Client: How can a small helical binder cover an oily patch ringed by charges without burying polar groups that have no partner? My target is the bacterial ribosomal silencing factor RsfS.

Target sequence: MSNQAKEMAQKIAEWIDEKKGKDIDVLNIENLSTIADYFVLASGTSTTQVQAIADHIEEKAEKFEEFSLLRKEGYREGRWILLDFNEVIVHVFHEEERDFYKLERLWQDAKNINLKRD

Starting minibinder: MAKITKEDLQELANKLYAKLEEAKAQGKELSMSDKRDAISEVVAEINDRIDEASEEEELKARLYALLVIIDYLRSQQ

The two are predicted to dock like this:
């Protein structure tokens, strides 16, 4: 079971919020794949903010043993940064990229994740 | 409206893997933007075959394609 993964995802959402990340969604994907338990989605309004959000997550995560960053992709372009923490995978999008996926719409009726975003 | 089958998803995965491997064989690393474009292309091909899939089914295909990308990235070390 993924209680630790849920707590990790919630911490990441809080760290994103500290950097003014937008459209923060925590998506439970346990029933859809064995690759990971949660996605955390967020947006920034510029490539610089997207990079800053990712940097902040990485810096905060270093203080906790359960966060092992396996891979970071897309940092230089700053339009879709992927942070792979194994059971939790973070996607930080430039806002122009976010509408492409709209993945949070699959979970509209199952908003049982503790986030204050609609 | 048509639903995406397990076979459709396997085809999506196969096509996406082929695009990624073709780029690698040519010595080209696809940017994340290129990967997004690859997802769009393969999802559009599947949607054309299943005769106007619902928005929900299309989103499921995009989610699955994203999972394929993550699996591929993990395999590259």
């Amino acid at each position: 079971m993924s209680n630790q993964a849920k707590e990790m995802a919630q911490k990441i959402a809080e760290w994103i919020d500290e950097k003014k990340g937008k459209d923060i969604d925590v998506l439970n994907i346990e029933n859809l794949s064995t690759i990971a338990d949660y996605f955390v989605l967020a947006s920034g309004t510029s490539t610089t903010q997207v990079q800053a959000i990712a940097d902040h997550i990485e810096e905060k995560a270093e203080k906790f043993e359960e966060f092992s960053l396996l891979r970071k992709e897309g940092y230089r372009e700053g339009r879709w940064i992927l942070l792979d923490f194994n059971e939790v995978i973070v996607h930080v999008f430039h806002e122009e990229e976010r509408d492409f996926y709209k993945l949070e719409r699959l979970w509209q009726d199952a908003k049982n994740i503790n986030l204050k975003r609609d | 409206m048509a639903k995406i089958t397990k076979e459709d998803l396997q085809e999506l995965a196969n096509k996406l893997y082929a695009k990624l491997e073709e780029a690698k064989a040519q010595g080209k690393e696809l940017s994340m933007s290129d990967k997004r474009d690859a997802i769009s292309e393969v999802v559009a091909e599947i949607n054309d075959r299943i005769d106007e899939a619902s928005e929900e089914e299309e989103l499921k295909a995009r989610l699955y394609a994203l999972l394929v990308i993550i699996d591929y990235l993990r395999s590259q070390q």

Consultant: The site offers nonpolar strand residues such as F39, W80 and I89, bordered by charged ones such as D84, E97 and R105. The binder meets them with its second and third helices. All structures and binding effects here are computed, judged from a prediction of the interface rather than measured.

Client: What does R36Q/E56P/K60G do to the binder?

Consultant: It is expected to reduce affinity sharply. Binder R36 originally forms a salt bridge with target E97, and binder K60 rests on target L106. The variant cannot be placed reliably, perhaps because proline and glycine destabilize helix 3.

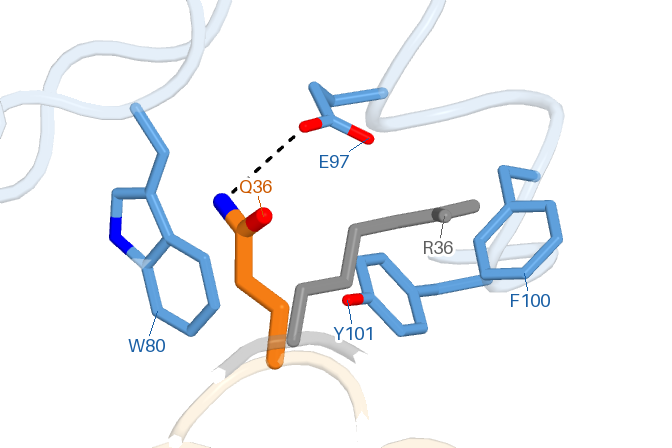
R36Q near target W80, E97 and F100, with the old side chain gray, the new one orange and target residues blue. These views use one predicted model apiece and draw its polar contacts as dashes; a bond that most other predictions lack is treated as absent in the text.

Client: And S40N/E55D/Q77W?

Consultant: Predicted affinity falls steeply. In the starting design, binder S40 touches target F100, binder E55 pairs with target R105, and binder Q77 grazes target R71. With no dependable model of the new complex, the cause stays open.

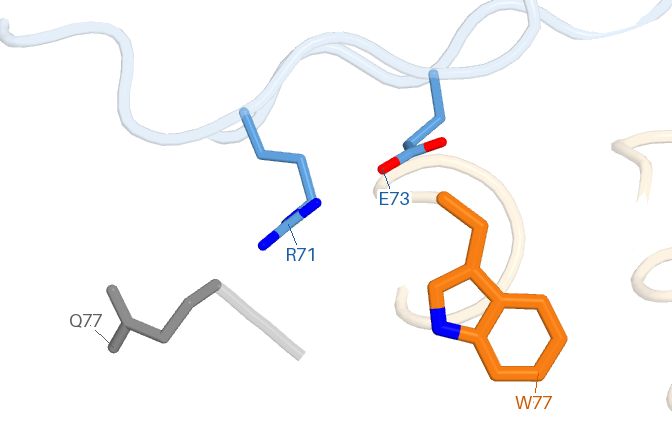
Q77W beside target R71 and E73, overlaid on the earlier design's pose.

Client: How does R62M/D71T/Q77M fare?

Consultant: A large loss of affinity is expected, and the binding geometry becomes uncertain. Methionine cannot reproduce binder R62's hydrogen bond to the backbone of target F100, which may contribute. The other replaced residues only brush the target.

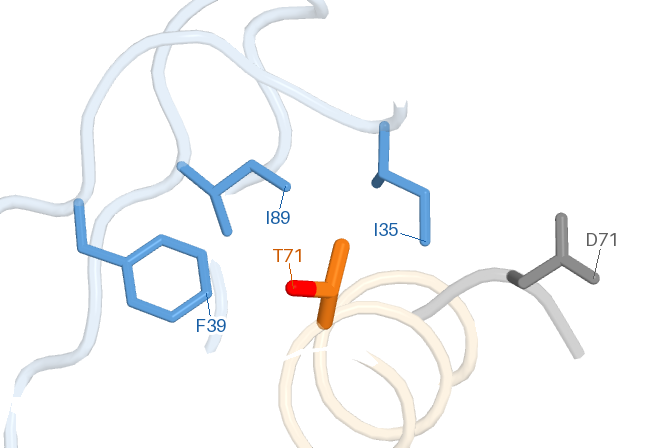
D71T near target I35, F39 and I89, overlaid on the earlier design's pose.

Client: What about E55R/L63Y/I70W?

Consultant: This variant is expected to reduce affinity greatly. Binder position 55 loses its salt bridge to target R105. The new tyrosine meets target L27 and L41, and both new rings lack the old contact with target F39. The binder shifts, and its R74 loses backbone hydrogen bonds to target I35 and N86, suggesting that the rings are too bulky.

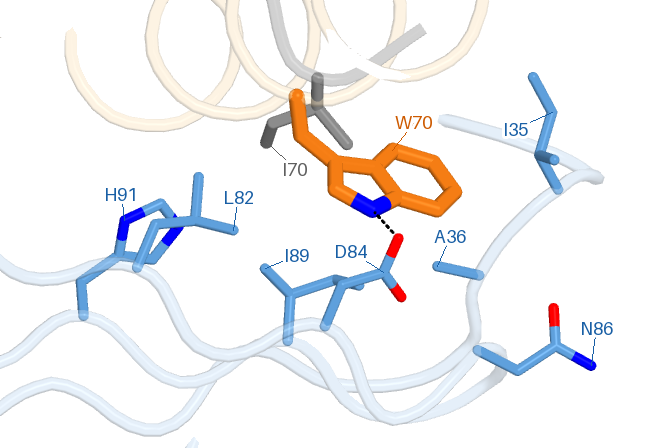
I70W among target I35, A36 and I89.

Client: Suppose the substitutions are L66S/I70L.

Consultant: Much weaker binding is predicted, with no trustworthy placement. Binder L66 normally lies against target F39, W80 and H91, and binder I70 against target I35, F39 and I89. A small polar serine would probably cover those aromatic rings poorly, though its effect is not isolated.

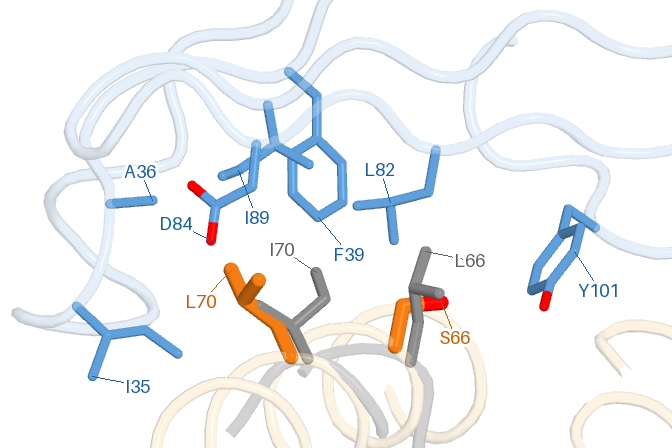
L66S/I70L with target I35, F39 and I89.

Client: What happens with M32A/R62K?

Consultant: It is expected to reduce affinity. Binder M32 spans target E73, G74, W80 and L82, whereas alanine sits by target E77, R79 and E97. Lysine keeps the hydrogen bond to target F100's backbone, so losing methionine's reach is a plausible explanation.

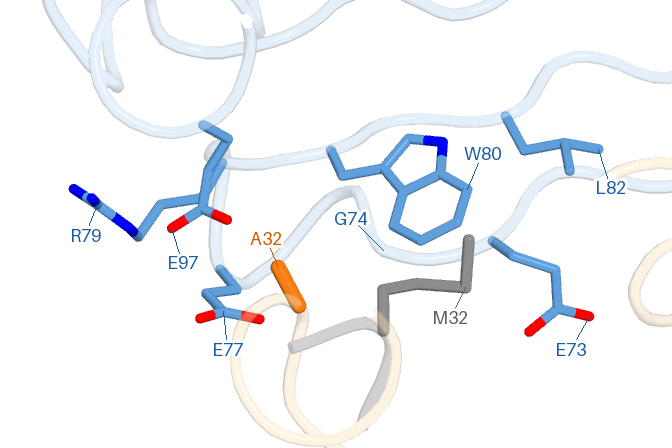
M32A near target E73, E77, W80 and L82.

Client: And Q10E/I39P/L59I?

Consultant: Expected affinity drops substantially. Binder I39 contacts target F100 and Y101, but proline only skims the latter and may distort helix 2, where binder M32 and S33 also lose contacts. Isoleucine at binder position 59 keeps target L106 but loses target K102. Binder position 10 lies outside the interface.

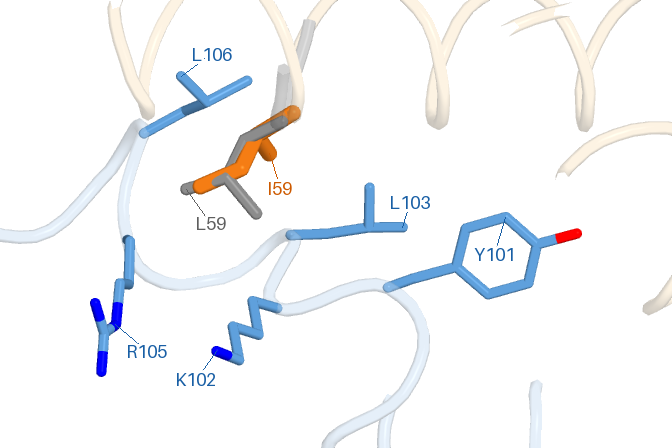
L59I beside target K102 and L106.

Client: How about N47L/L66M?

Consultant: This pair is expected to enhance affinity and replaces the starting design as the running best. Binder M66 retains target W80 and H91 while exchanging target F39 for F100 and L103. Flexible, nonpolar methionine may fit the aromatic surface better. Binder position 47 makes no lasting contact, but leucine could stabilize its helix, so either substitution may contribute.

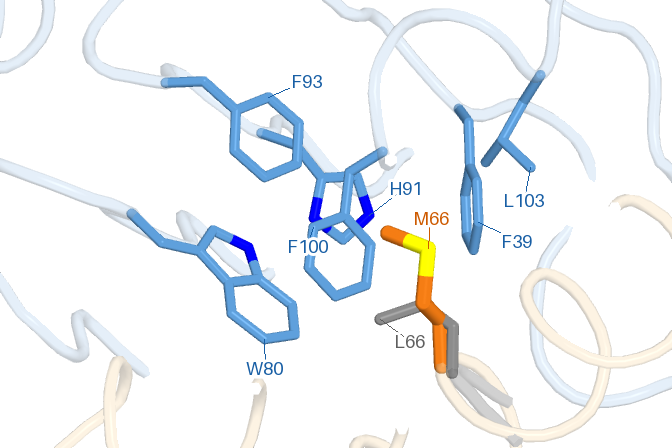
L66M among target F39, W80, H91 and F100.

Client: On that background, what does M32E/R62Y/Q77E do?

Consultant: It is expected to reduce affinity severely, leaving no credible arrangement. Binder R62, now hydrogen-bonded to target D99's backbone, is replaced, as is binder Q77 beside target R71. Glutamate at binder position 32 would bring negative charge near target E73 and oily L82, probably a poor match.

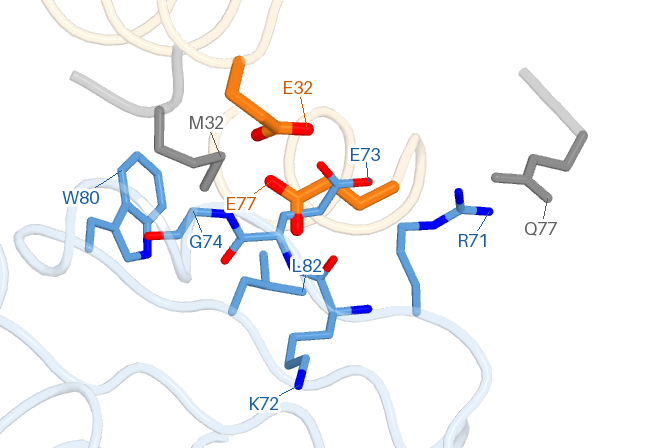
M32E/Q77E near target R71, E73 and W80, overlaid on the earlier design's pose.

Client: What of L59E/M66Q/I70M?

Consultant: Predicted binding is far weaker, and the new contacts are unresolved. Binder L59 and M66 cover nonpolar target residues, including L106 and W80 respectively. Burying glutamate and glutamine there would likely cost favorable interactions with water.

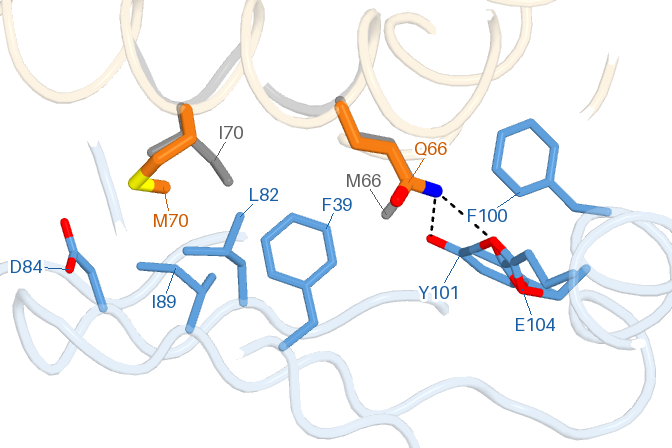
M66Q/I70M near target F39, I89 and F100.

Client: And K6E/R49K/L67A?

Consultant: These substitutions are expected to enhance affinity, and all three join the running best. Binder L67 touches target S33, I35 and F39, while alanine keeps only I35. The smaller side chain may let helix 3 settle differently, since binder K60 gains target L32 and binder L63 gains target L27. The other two substitutions make no stable target contact, though indirect effects remain possible.

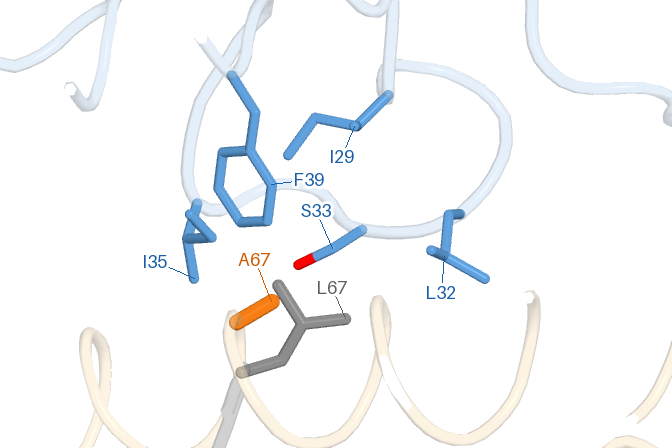
L67A beside target S33, I35 and F39.

Client: What follows from M32W/E56M/I70L?

Consultant: A major reduction in affinity is expected. Tryptophan keeps target W80 but abandons methionine's contacts with target E73, G74 and L82, and binder S33 loses its hydrogen bond to target E77. Leucine at binder position 70 loses target F39 and L82, while position 56 stays clear of the target. The large ring may be displacing helix 2.

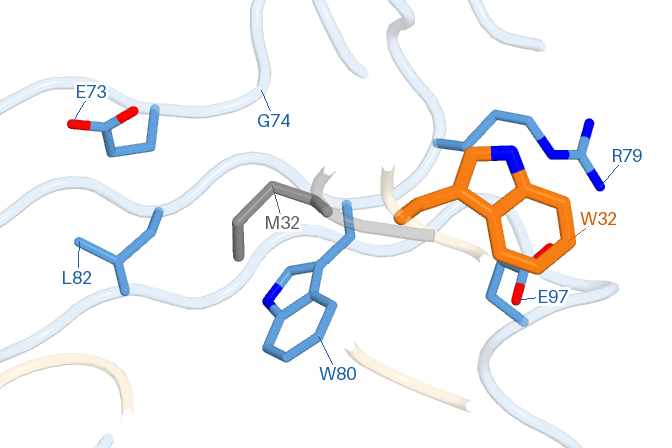
M32W near target R79, W80 and E97.

Client: How does R62M/L63W/L73Y compare?

Consultant: Its predicted affinity is much lower. Binder position 62 still touches target Y101, but tryptophan reaches target L41, H91 and F93, and the binder moves. Binder position 73 loses its backbone hydrogen bond to target R71. Extra contacts from a big ring apparently need not mean a better fit.

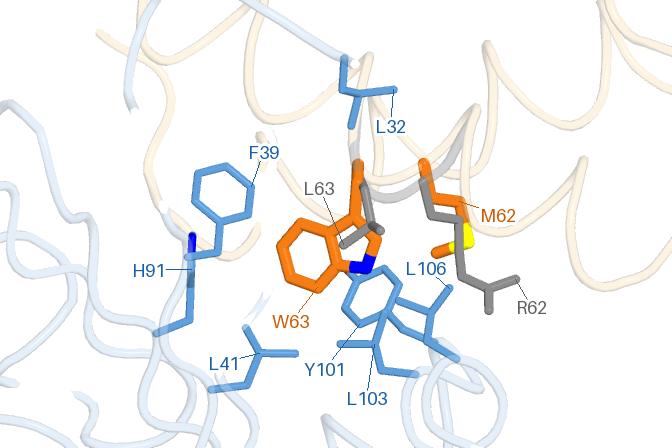
R62M/L63W with target F39, L41, H91 and Y101.

Client: And S33A/K60R/Y64M?

Consultant: Affinity is expected to decline. Alanine lacks the hydroxyl through which binder S33 bonds to target E77. Methionine maintains contact with target L32, but arginine scarcely reaches it, and binder M66 loses target W80. Any of these losses could matter.

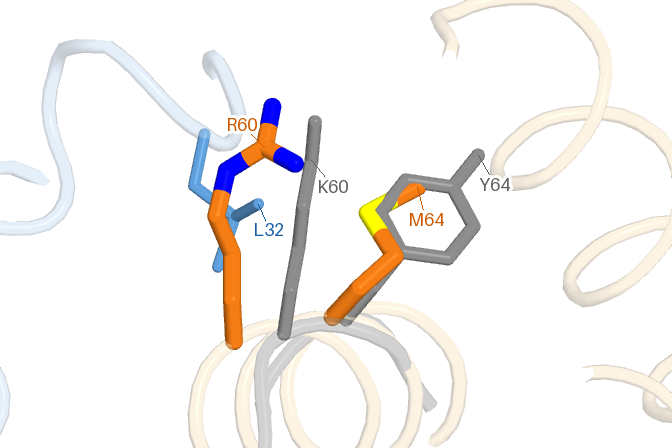
K60R/Y64M beside target L32.

Client: What does E55M/L59R/I70L give?

Consultant: Predicted affinity is essentially unchanged, so the running best stays. Methionine gives up the salt bridge to target R105, arginine leaves target L103 and L106, and leucine retains target I35 and I89. New contacts from binder R74 may compensate. This suggests that I70L alone need not explain the earlier losses.

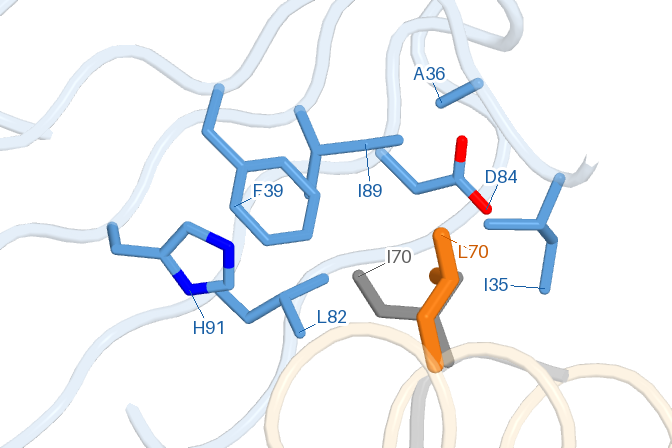
I70L among target I35, D84 and I89.

Client: What about R36L/D71F?

Consultant: Little change in affinity is expected, and neither substitution is kept. Leucine loses the salt bridge to target E97 but lies against target W80 and F93, so nonpolar contact may stand in for charge pairing. Phenylalanine touches target I35, as aspartate does.

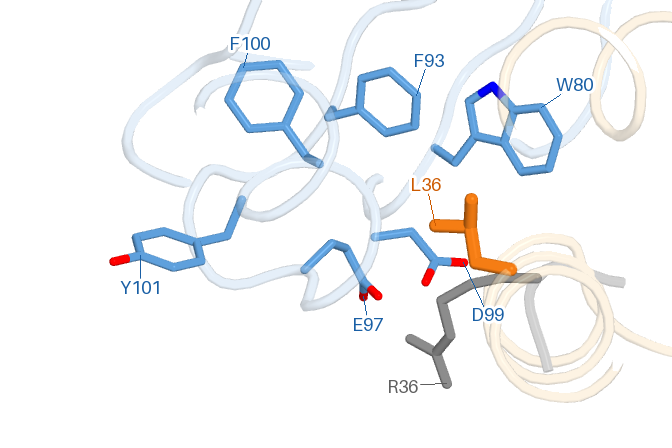
R36L near target W80, F93 and E97.

Client: And D37N/I70V/L73I?

Consultant: Expected affinity holds about level, and the variant is not carried forward. Valine keeps target I35 and I89 while losing F39 and L82. Isoleucine preserves the bond to target R71, which involves backbone atoms. Binder position 37 has no persistent partner either way.

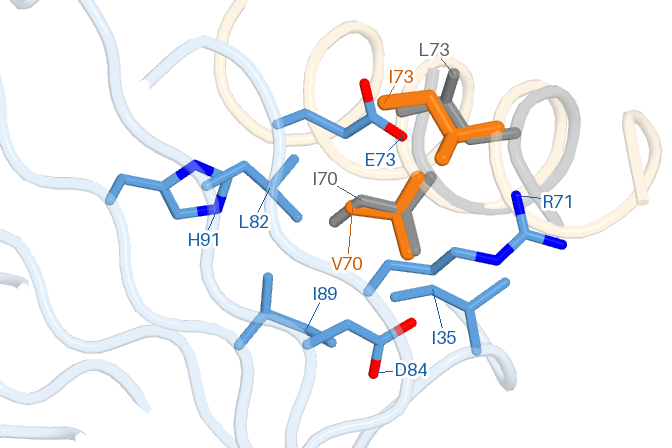
I70V/L73I with target I35, R71, E73 and I89.

Client: Which design is best overall?

Consultant: The one carrying K6E/N47L/R49K/L66M/A67 in place of L67, that is, the two accepted variants combined. It is expected to enhance affinity greatly over the start, and its interface is modelled with confidence.

Final sequence: MAKITEEDLQELANKLYAKLEEAKAQGKELSMSDKRDAISEVVAEILDKIDEASEEEELKARLYAMAVIIDYLRSQQ

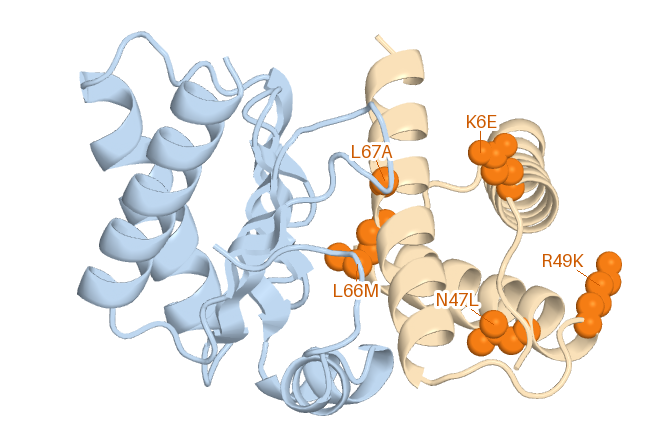
The final complex, with the target pale blue, the binder pale orange and side chains that differ from the start as orange spheres.

Client: So what does this target want from a binder?

Consultant: The predictions favor a nonpolar face of moderate bulk on helix 3. Binder L63 covers target L27 and F39, binder M66 meets target F39, W80, H91 and F93, and binder A67 sits by target I35. Binder position 70 suits isoleucine, with leucine or valine apparently tolerated.

Around that core, they favor binder M32 reaching target W80 and L82, binder S33 bonding to target E77, and binder R74 pairing with target D84. The salt bridges from binder positions 36 and 55 appear replaceable.

They disfavor helical prolines, polar residues at binder position 66, large rings at 63, and alanine, glutamate or tryptophan at 32. Every variant replacing binder R62 also fares worse. Because the substitutions come in groups, each of these preferences remains an inference.